Q: What is the target, and where does the binder sit?

A: It is homogentisate 1,2-dioxygenase from Acidilobus. The binder, a nanobody, lies against a set of strands and their neighbouring loops. All structures here, and all verdicts on binding, are computed rather than measured.

Q: The target sequence is: MGGTSPPLGGGQISQKASPFRAGRRSEVFYGQGISVEVSRRRQGLPFMHRNMDADELIIRVSGWAKWETETGNFEVRARDAILIPRGIAHRPAEVNDDYLAVELKVSSTKLMPRTS

The starting nanobody is: QVQLVESGGGPVEAGGSLRLSCAASGRTSSLIVMAWFRQAPGKEREFLSVLYWVTGDTSIADSVKGRFTMSRDPAKITVYLQMNGLKPEDTAVYYCAAQAGVFVLSVRRASVYNDWGQGTQVTVSS

Co-folded model of the target and the binder:
């Protein structure tokens, strides 16, 4: 039985959660009031959006995005993050070909920056 | 957005002290961070300190740690930069900046701030 993925025919492998997945978006975790997605190769969007139900924390793994929001414009580079509270209009106006991000959408609580 | 007004600059002798103020007004209910930067002639803006508005916690650049401290008065929606042990190389225009609503994690980069004051000159003579 052990660590070999054996007897399960088309056998599920416990190591399948990988950000290497092909495709532009994939929800990788969910729970009560939380969704975690991996997105890659995102195109810029022509319209702003508001998420009225959830705060969005977008962590950039690679590439860059230029965000347009109602409070200003922000270029977010790899190893950086942008927190967009619910109700704030936003769009990723420009992205590059190396775009990869983890996006958390949280409705169960309000996300706040912490220092310690 | 948030309007920011710096004050408290001026001439000061080397070794002296100065306290700068930055009063915020406008849409301050969504204020997240306020920061101090400075710019010497011919140089890029240099990060000095940031204050997280809700907690009052601060972070100070290594180059001025031990000499500069940042604080706030929440009732006046104002932050301060206390500058001690001033040196001629501290001569610069000092700017206040803020993020409100949207937060970008790299708070030490000037490019993540959209709200800026007009600056106050500090001149340290030897």
């Amino acid at each position: 039985m052990g660590g070999t993925s054996p007897p399960l025919g088309g056998g599920q492998i416990s190591q399948k959660a990988s950000p290497f997945r092909a495709g532009r978006r994939s929800e990788v975790f969910y729970g009560q009031g939380i969704s975690v997605e991996v997105s890659r190769r995102r195109q810029g969007l022509p319209f702003m959006h508001r998420n009225m139900d959830a705060d969005e924390l977008i962590i950039r793994v690679s590439g860059w995005a230029k965000w347009e929001t109602e409070t200003g414009n922000f270029e977010v580079r790899a190893r950086d993050a942008i927190l967009i509270p619910r109700g704030i209009a936003h769009r990723p106006a420009e992205v590059n070909d190396d775009y990869l991000a983890v996006e958390l959408k949280v409705s169960s609580t309000k996300l706040m920056p912490r220092t310690s | 957005q948030v309007q920011l007004v710096e004050s408290g600059g001026g001439p000061v002798e080397a070794g002296g002290s100065l306290r700068l103020s930055c009063a915020a007004s406008g849409r301050t209910s969504s204020l997240i961070v306020m920061a101090w930067f400075r710019q010497a002639p011919g140089k890029e803006r240099e990060f000095l300190s940031v204050l997280y508005w809700v907690t009052g916690d601060t972070s100070i650049a290594d180059s001025v740690k031990g000499r500069f401290t940042m604080s706030r008065d929440p009732a006046k929606i104002t932050v301060y930069l206390q500058m001690n042990g001033l040196k001629p190389e501290d001569t610069a225009v000092y700017y206040c900046a803020a993020q409100a609503g949207v937060f970008v994690l790299s708070v030490r980069r000037a490019s993540v701030y959209n709200d800026w004051g007009q600056g106050t000159q500090v001149t340290v003579s030897s």

How do they meet?

A: Numbering runs sequentially along each chain, not by an antibody scheme, and residues are the binder's unless marked as the target's. In CDR3, Phe103 and Leu105 pair backbones with target Leu83 and Ala81, while CDR2 touches target Thr115. This design is the first baseline.

Q: What comes of glutamate in place of Val54 and isoleucine in place of Val104?

A: Predicted affinity is higher, and both substitutions enter the baseline. Glu54 rests against target Met112, which valine only grazed. Ile104 keeps target Phe74 and Ile82 but leaves target Val76. Either could be responsible.

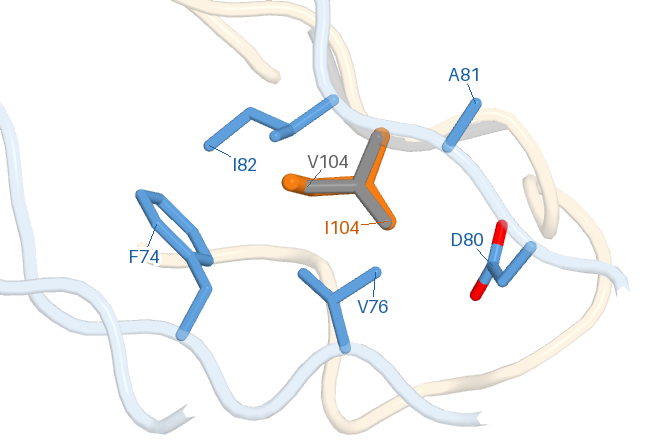
Isoleucine in place of Val104 near target Phe74 and Ile82, with the old side chain gray, the new orange and target residues blue. Each close-up shows one of several predicted models, with close polar atoms joined by dashes; the description keeps to bonds found in a majority of the models.

Q: And leucine in place of Phe103, with tyrosine in place of Ser106?

A: Predicted affinity is far lower. Leu103 keeps the same partners, but Tyr106 loses serine's hydrogen bonds to target Asp80, a plausible cost.

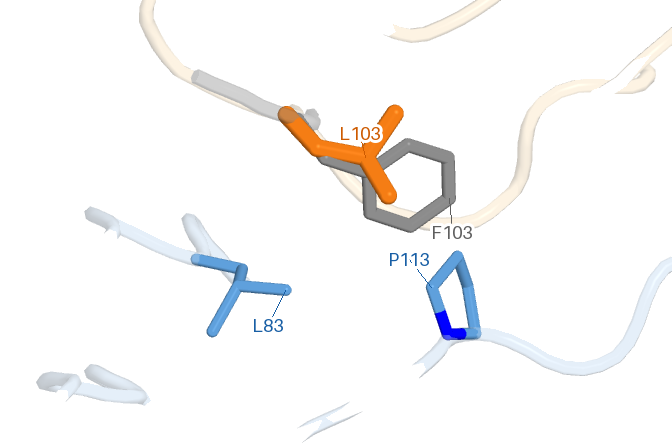
Leucine in place of Phe103, beside target Leu83 and Pro113.

Q: Tyrosine in place of Ile32 and alanine in place of Val102?

A: This pair has much lower predicted affinity. Tyr32 still meets target Pro113, while Ala102 no longer reaches target Thr69 and Ile84, perhaps leaving a hydrophobic patch underfilled.

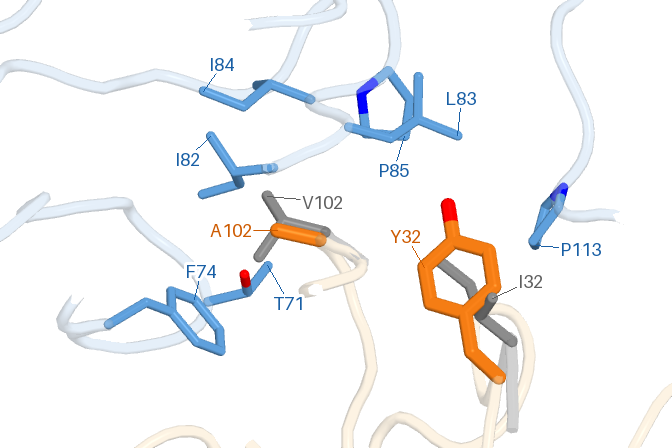
Alanine in place of Val102 and tyrosine in place of Ile32, with target Phe74, Ile82 and Pro113.

Q: What about tyrosine in place of Arg27 and phenylalanine in place of Leu105?

A: Predicted affinity is lower. Phe105 keeps the backbone bonds and adds contact with target Leu57. Position 27 loses a positive charge near target Glu70, which may matter despite their marginal contact.

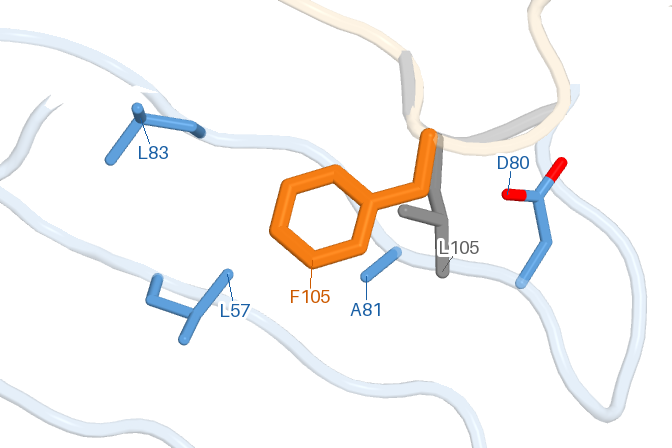
Phenylalanine in place of Leu105, near target Leu57 and Ala81.

Q: Tyrosine in place of Gly101 and isoleucine in place of Val102?

A: Predicted affinity is about unchanged, so the baseline stays. Both reach target Ile88, and Tyr101 leans on target Thr71. Hydrogen bonds from Ala100 and Asn114 to that threonine disappear, possibly cancelling the added packing.

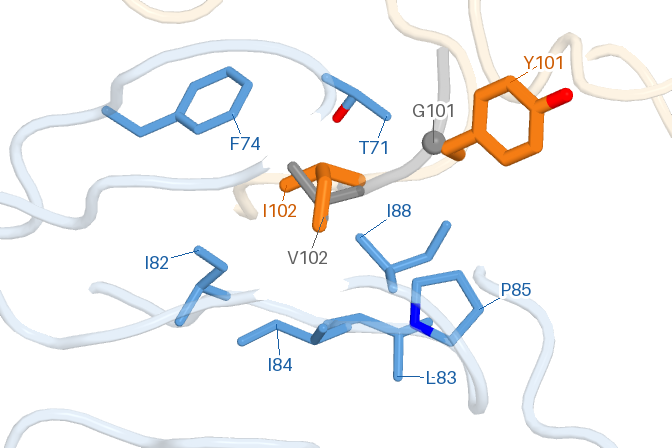
Tyrosine in place of Gly101 and isoleucine in place of Val102, with target Thr71 and Ile88.

Q: How do methionine in place of Gly101 and glutamine in place of Asn114 fare?

A: They give lower predicted affinity. Met101 contacts target Thr71 and Ile88, but the same hydrogen bonds vanish, and Val102 also parts from target Ile84.

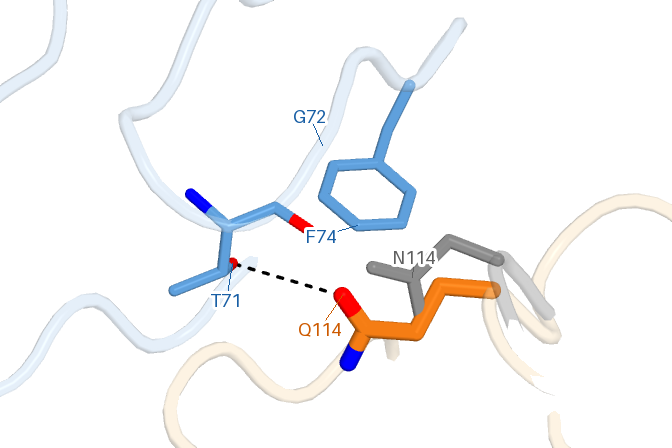
Glutamine in place of Asn114, near target Thr71 and Phe74.

Q: Valine in place of Ile32, isoleucine in place of Phe103 and tyrosine in place of Ile104?

A: Predicted affinity is far lower. No reliable binding arrangement emerges, so contacts cannot say why.

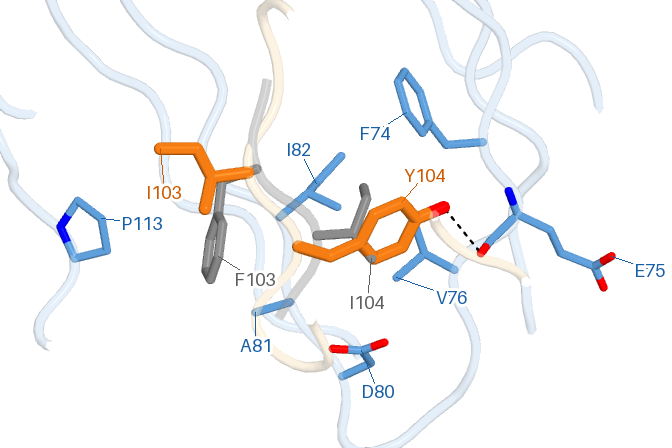
Tyrosine in place of Ile104 and isoleucine in place of Phe103, with target Phe74, Ile82 and Pro113.

Q: Phenylalanine in place of Leu105, asparagine in place of Arg109 and histidine in place of Asn114?

A: The result is much lower predicted affinity. Asn109 removes a like charge near target Arg77, and Phe105 keeps leucine's contacts. His114 loses the hydrogen bond to target Thr71, which may contribute.

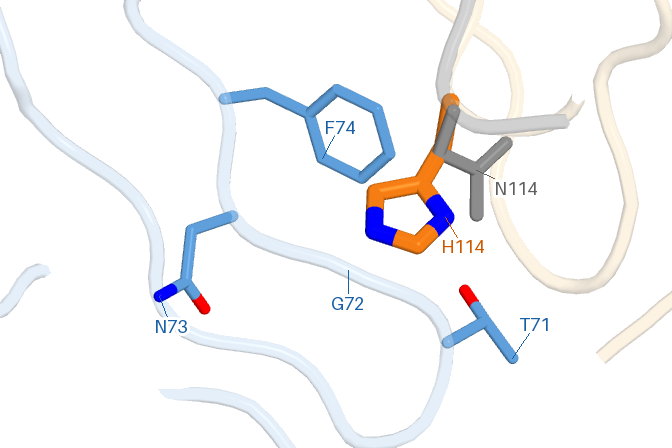
Histidine in place of Asn114, beside target Gly72 and Phe74.

Q: What follows from glycine in place of Leu105 and alanine in place of Asn114?

A: Far lower predicted affinity, with no dependable model of the complex. Flexible glycine might loosen the paired strand, and alanine's side chain cannot hydrogen-bond.

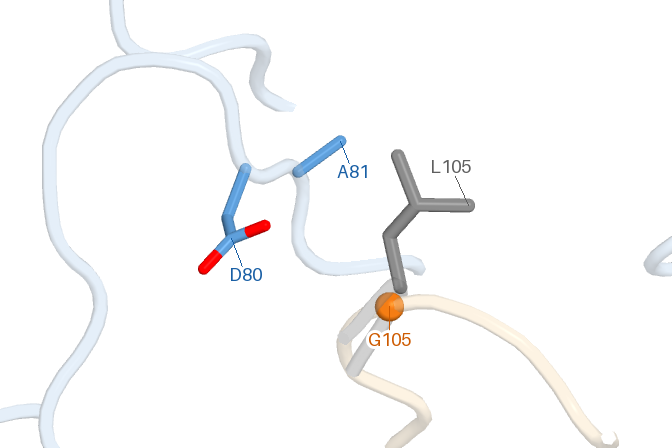
Glycine in place of Leu105, with target Asp80 and Ala81.

Q: Glutamine in place of Ala100 and tyrosine in place of Ser106?

A: Predicted affinity comes out far lower. Gln100 adds packing against target Thr71. Tyr106 keeps the backbone bond to target Asp80 but loses the side-chain one. Both trials containing Tyr106 suggest that small serine fits better.

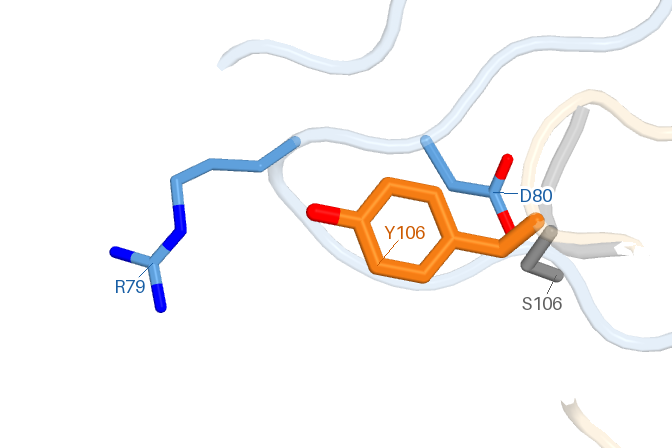
Tyrosine in place of Ser106, near target Arg79 and Asp80.

Q: Leucine in place of Ile32, alanine in place of Gly101 and lysine in place of Leu105?

A: Together they leave predicted affinity much lower. Contacts at 32 and 101 change little, but Lys105 loses its packing against target Ala81 and backbone bond to target Asp80. A charge may suit this spot poorly.

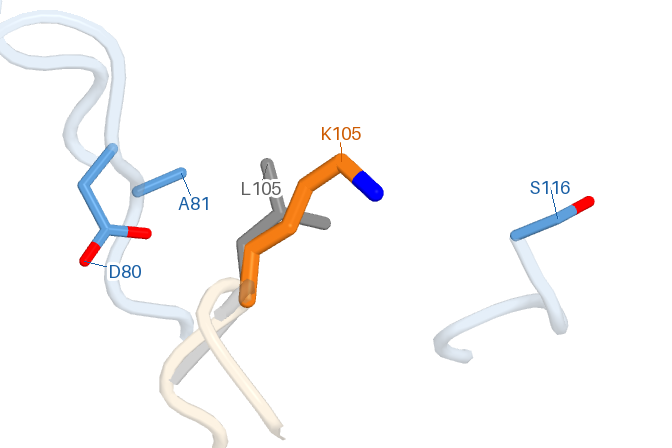
Lysine in place of Leu105, beside target Asp80 and Ala81.

Q: In CDR2, glutamine in place of Tyr52, glutamine in place of Asp57 and tyrosine in place of Thr58?

A: Predicted affinity is lower. Tyr52 spans target Pro113, Arg114 and Thr115, whereas Gln52 meets only the threonine. The broad ring probably covers this loop better.

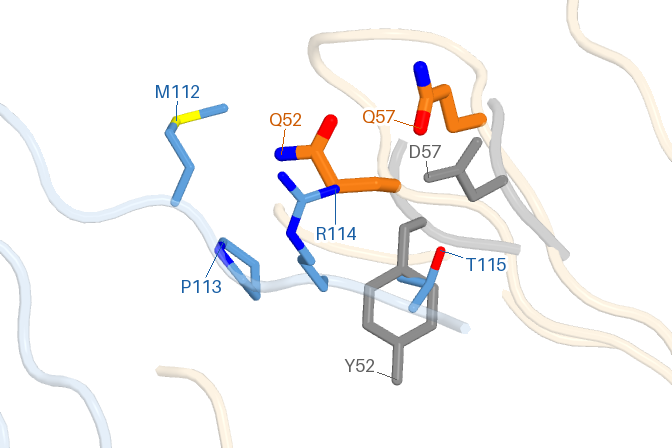
Glutamine in place of both Tyr52 and Asp57, along target Met112 to Thr115.

Q: Serine in place of Thr55 and tyrosine in place of Phe103?

A: Predicted affinity is higher, making this the baseline. Ser55 has no stable contact, and Tyr103 keeps phenylalanine's partners. Salt bridges appear from Arg27 to target Glu70 and from Asp57 to target Arg114, so the benefit may be indirect.

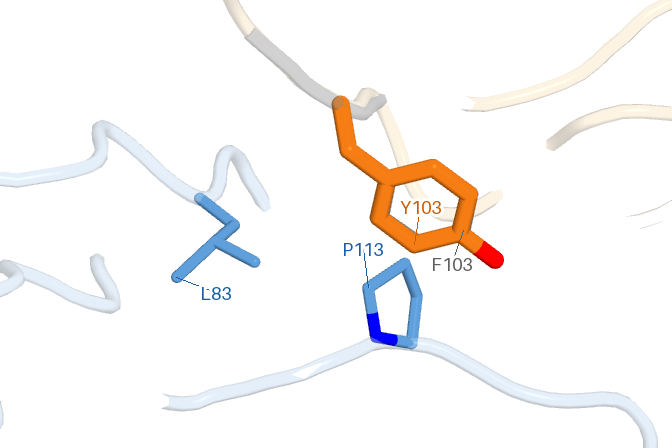
Tyrosine in place of Phe103, beside target Leu83 and Pro113.

Q: What about proline in place of Ala100 and threonine in place of Val112?

A: This trial gives lower predicted affinity. Neither position changes its contacts, though Asn114 loses a hydrogen bond to the backbone of target Asn73.

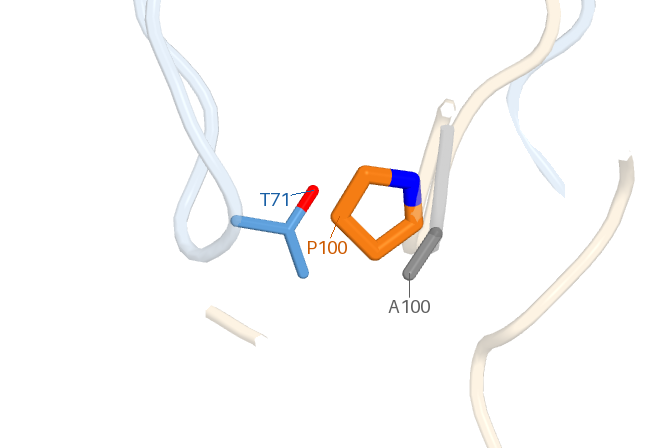
Proline in place of Ala100, beside target Thr71.

Q: And those same two substitutions, plus threonine in place of Ile32?

A: Now predicted affinity is higher, and all three join the baseline. Thr32 lets go of target Pro113, Pro100 settles against target Thr71 and Phe74, Tyr103 reaches target Pro85, and Glu54 forms a salt bridge with target Lys110. Asp57 loses its contacts. Only Thr32 separates this trial from the previous one, so it makes the difference in this setting, perhaps by letting CDR3 reseat.

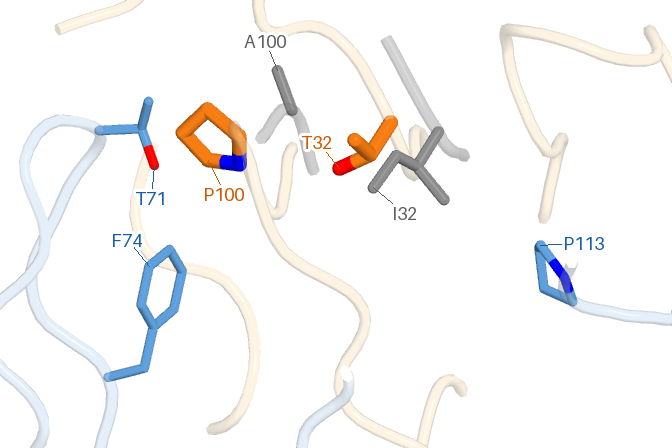
Proline in place of Ala100 and threonine in place of Ile32, with target Thr71, Phe74 and Pro113.

Q: Aspartate in place of Tyr52 and arginine in place of Ile104?

A: Predicted affinity is far lower, and the binder cannot be placed with confidence. Both put charges where uncharged side chains packed, probably a costly exchange beside target Phe74 and Ile82.

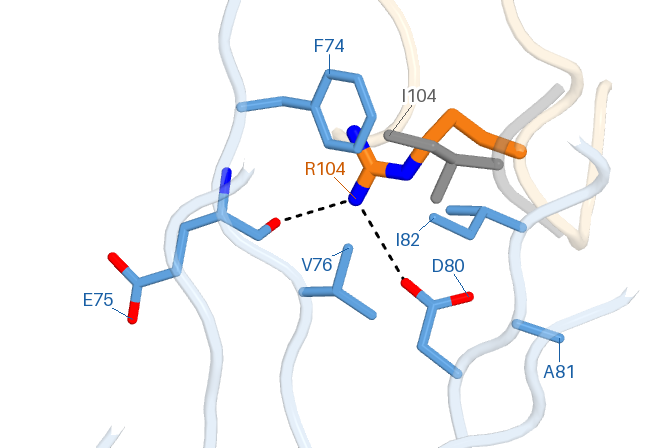
Arginine in place of Ile104, with target Phe74 and Ile82.

Q: Histidine in place of Arg27 and methionine in place of Thr112?

A: Lower predicted affinity results. Met112 only skims the target, while His27 loses arginine's salt bridge and hydrogen bond to target Glu70, the likelier cause.

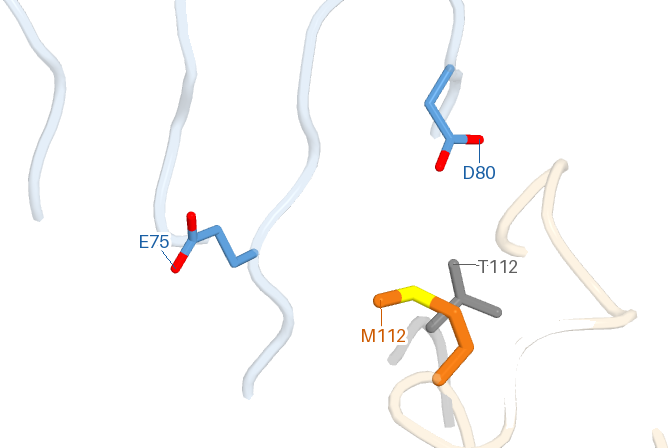
Methionine in place of Thr112, near target Glu75 and Asp80.

Q: Which design is best overall?

A: The one carrying Thr32, Glu54, Ser55, Pro100, Tyr103, Ile104 and Thr112. Its predicted affinity is far higher than the starting design's, and its interface is modelled with confidence.

Its sequence is: QVQLVESGGGPVEAGGSLRLSCAASGRTSSLTVMAWFRQAPGKEREFLSVLYWESGDTSIADSVKGRFTMSRDPAKITVYLQMNGLKPEDTAVYYCAAQPGVYILSVRRASTYNDWGQGTQVTVSS

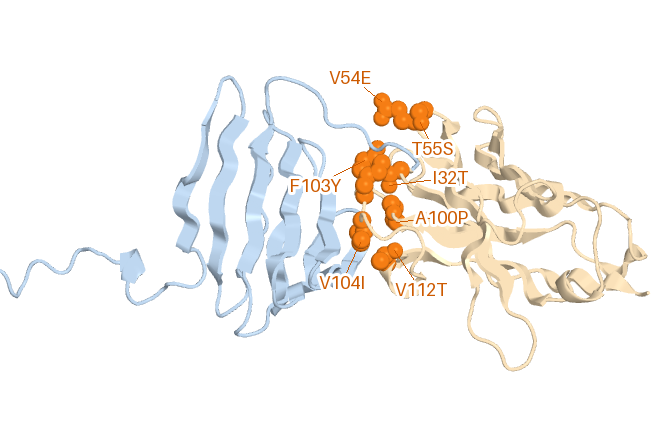
The final complex, with the target pale blue, the binder pale orange and side chains that differ from the start as orange spheres.

Q: So what does this target want from a binder?

A: The predictions favor a CDR3 strand that pairs with the backbone of target Ala81 and Leu83. Along it, they favor branched hydrophobic residues at 102 and 104 against target Phe74 and Ile82, an aromatic ring at 103, leucine at 105, and serine at 106 to hydrogen-bond with target Asp80.

Around that core, they favor Tyr52 across the target's terminal loop, Asn114 bonding to the target's backbone, and complementary charges: Arg27 with target Glu70, and Glu54 with target Lys110. The pair Pro100 and Thr112 is favored only alongside Thr32.

They lean against shrinking 102, bulk at 106, a positive charge at 104 or 105, an aromatic ring at either, and glycine at 105. Because the substitutions come in groups, most of these preferences remain inferences.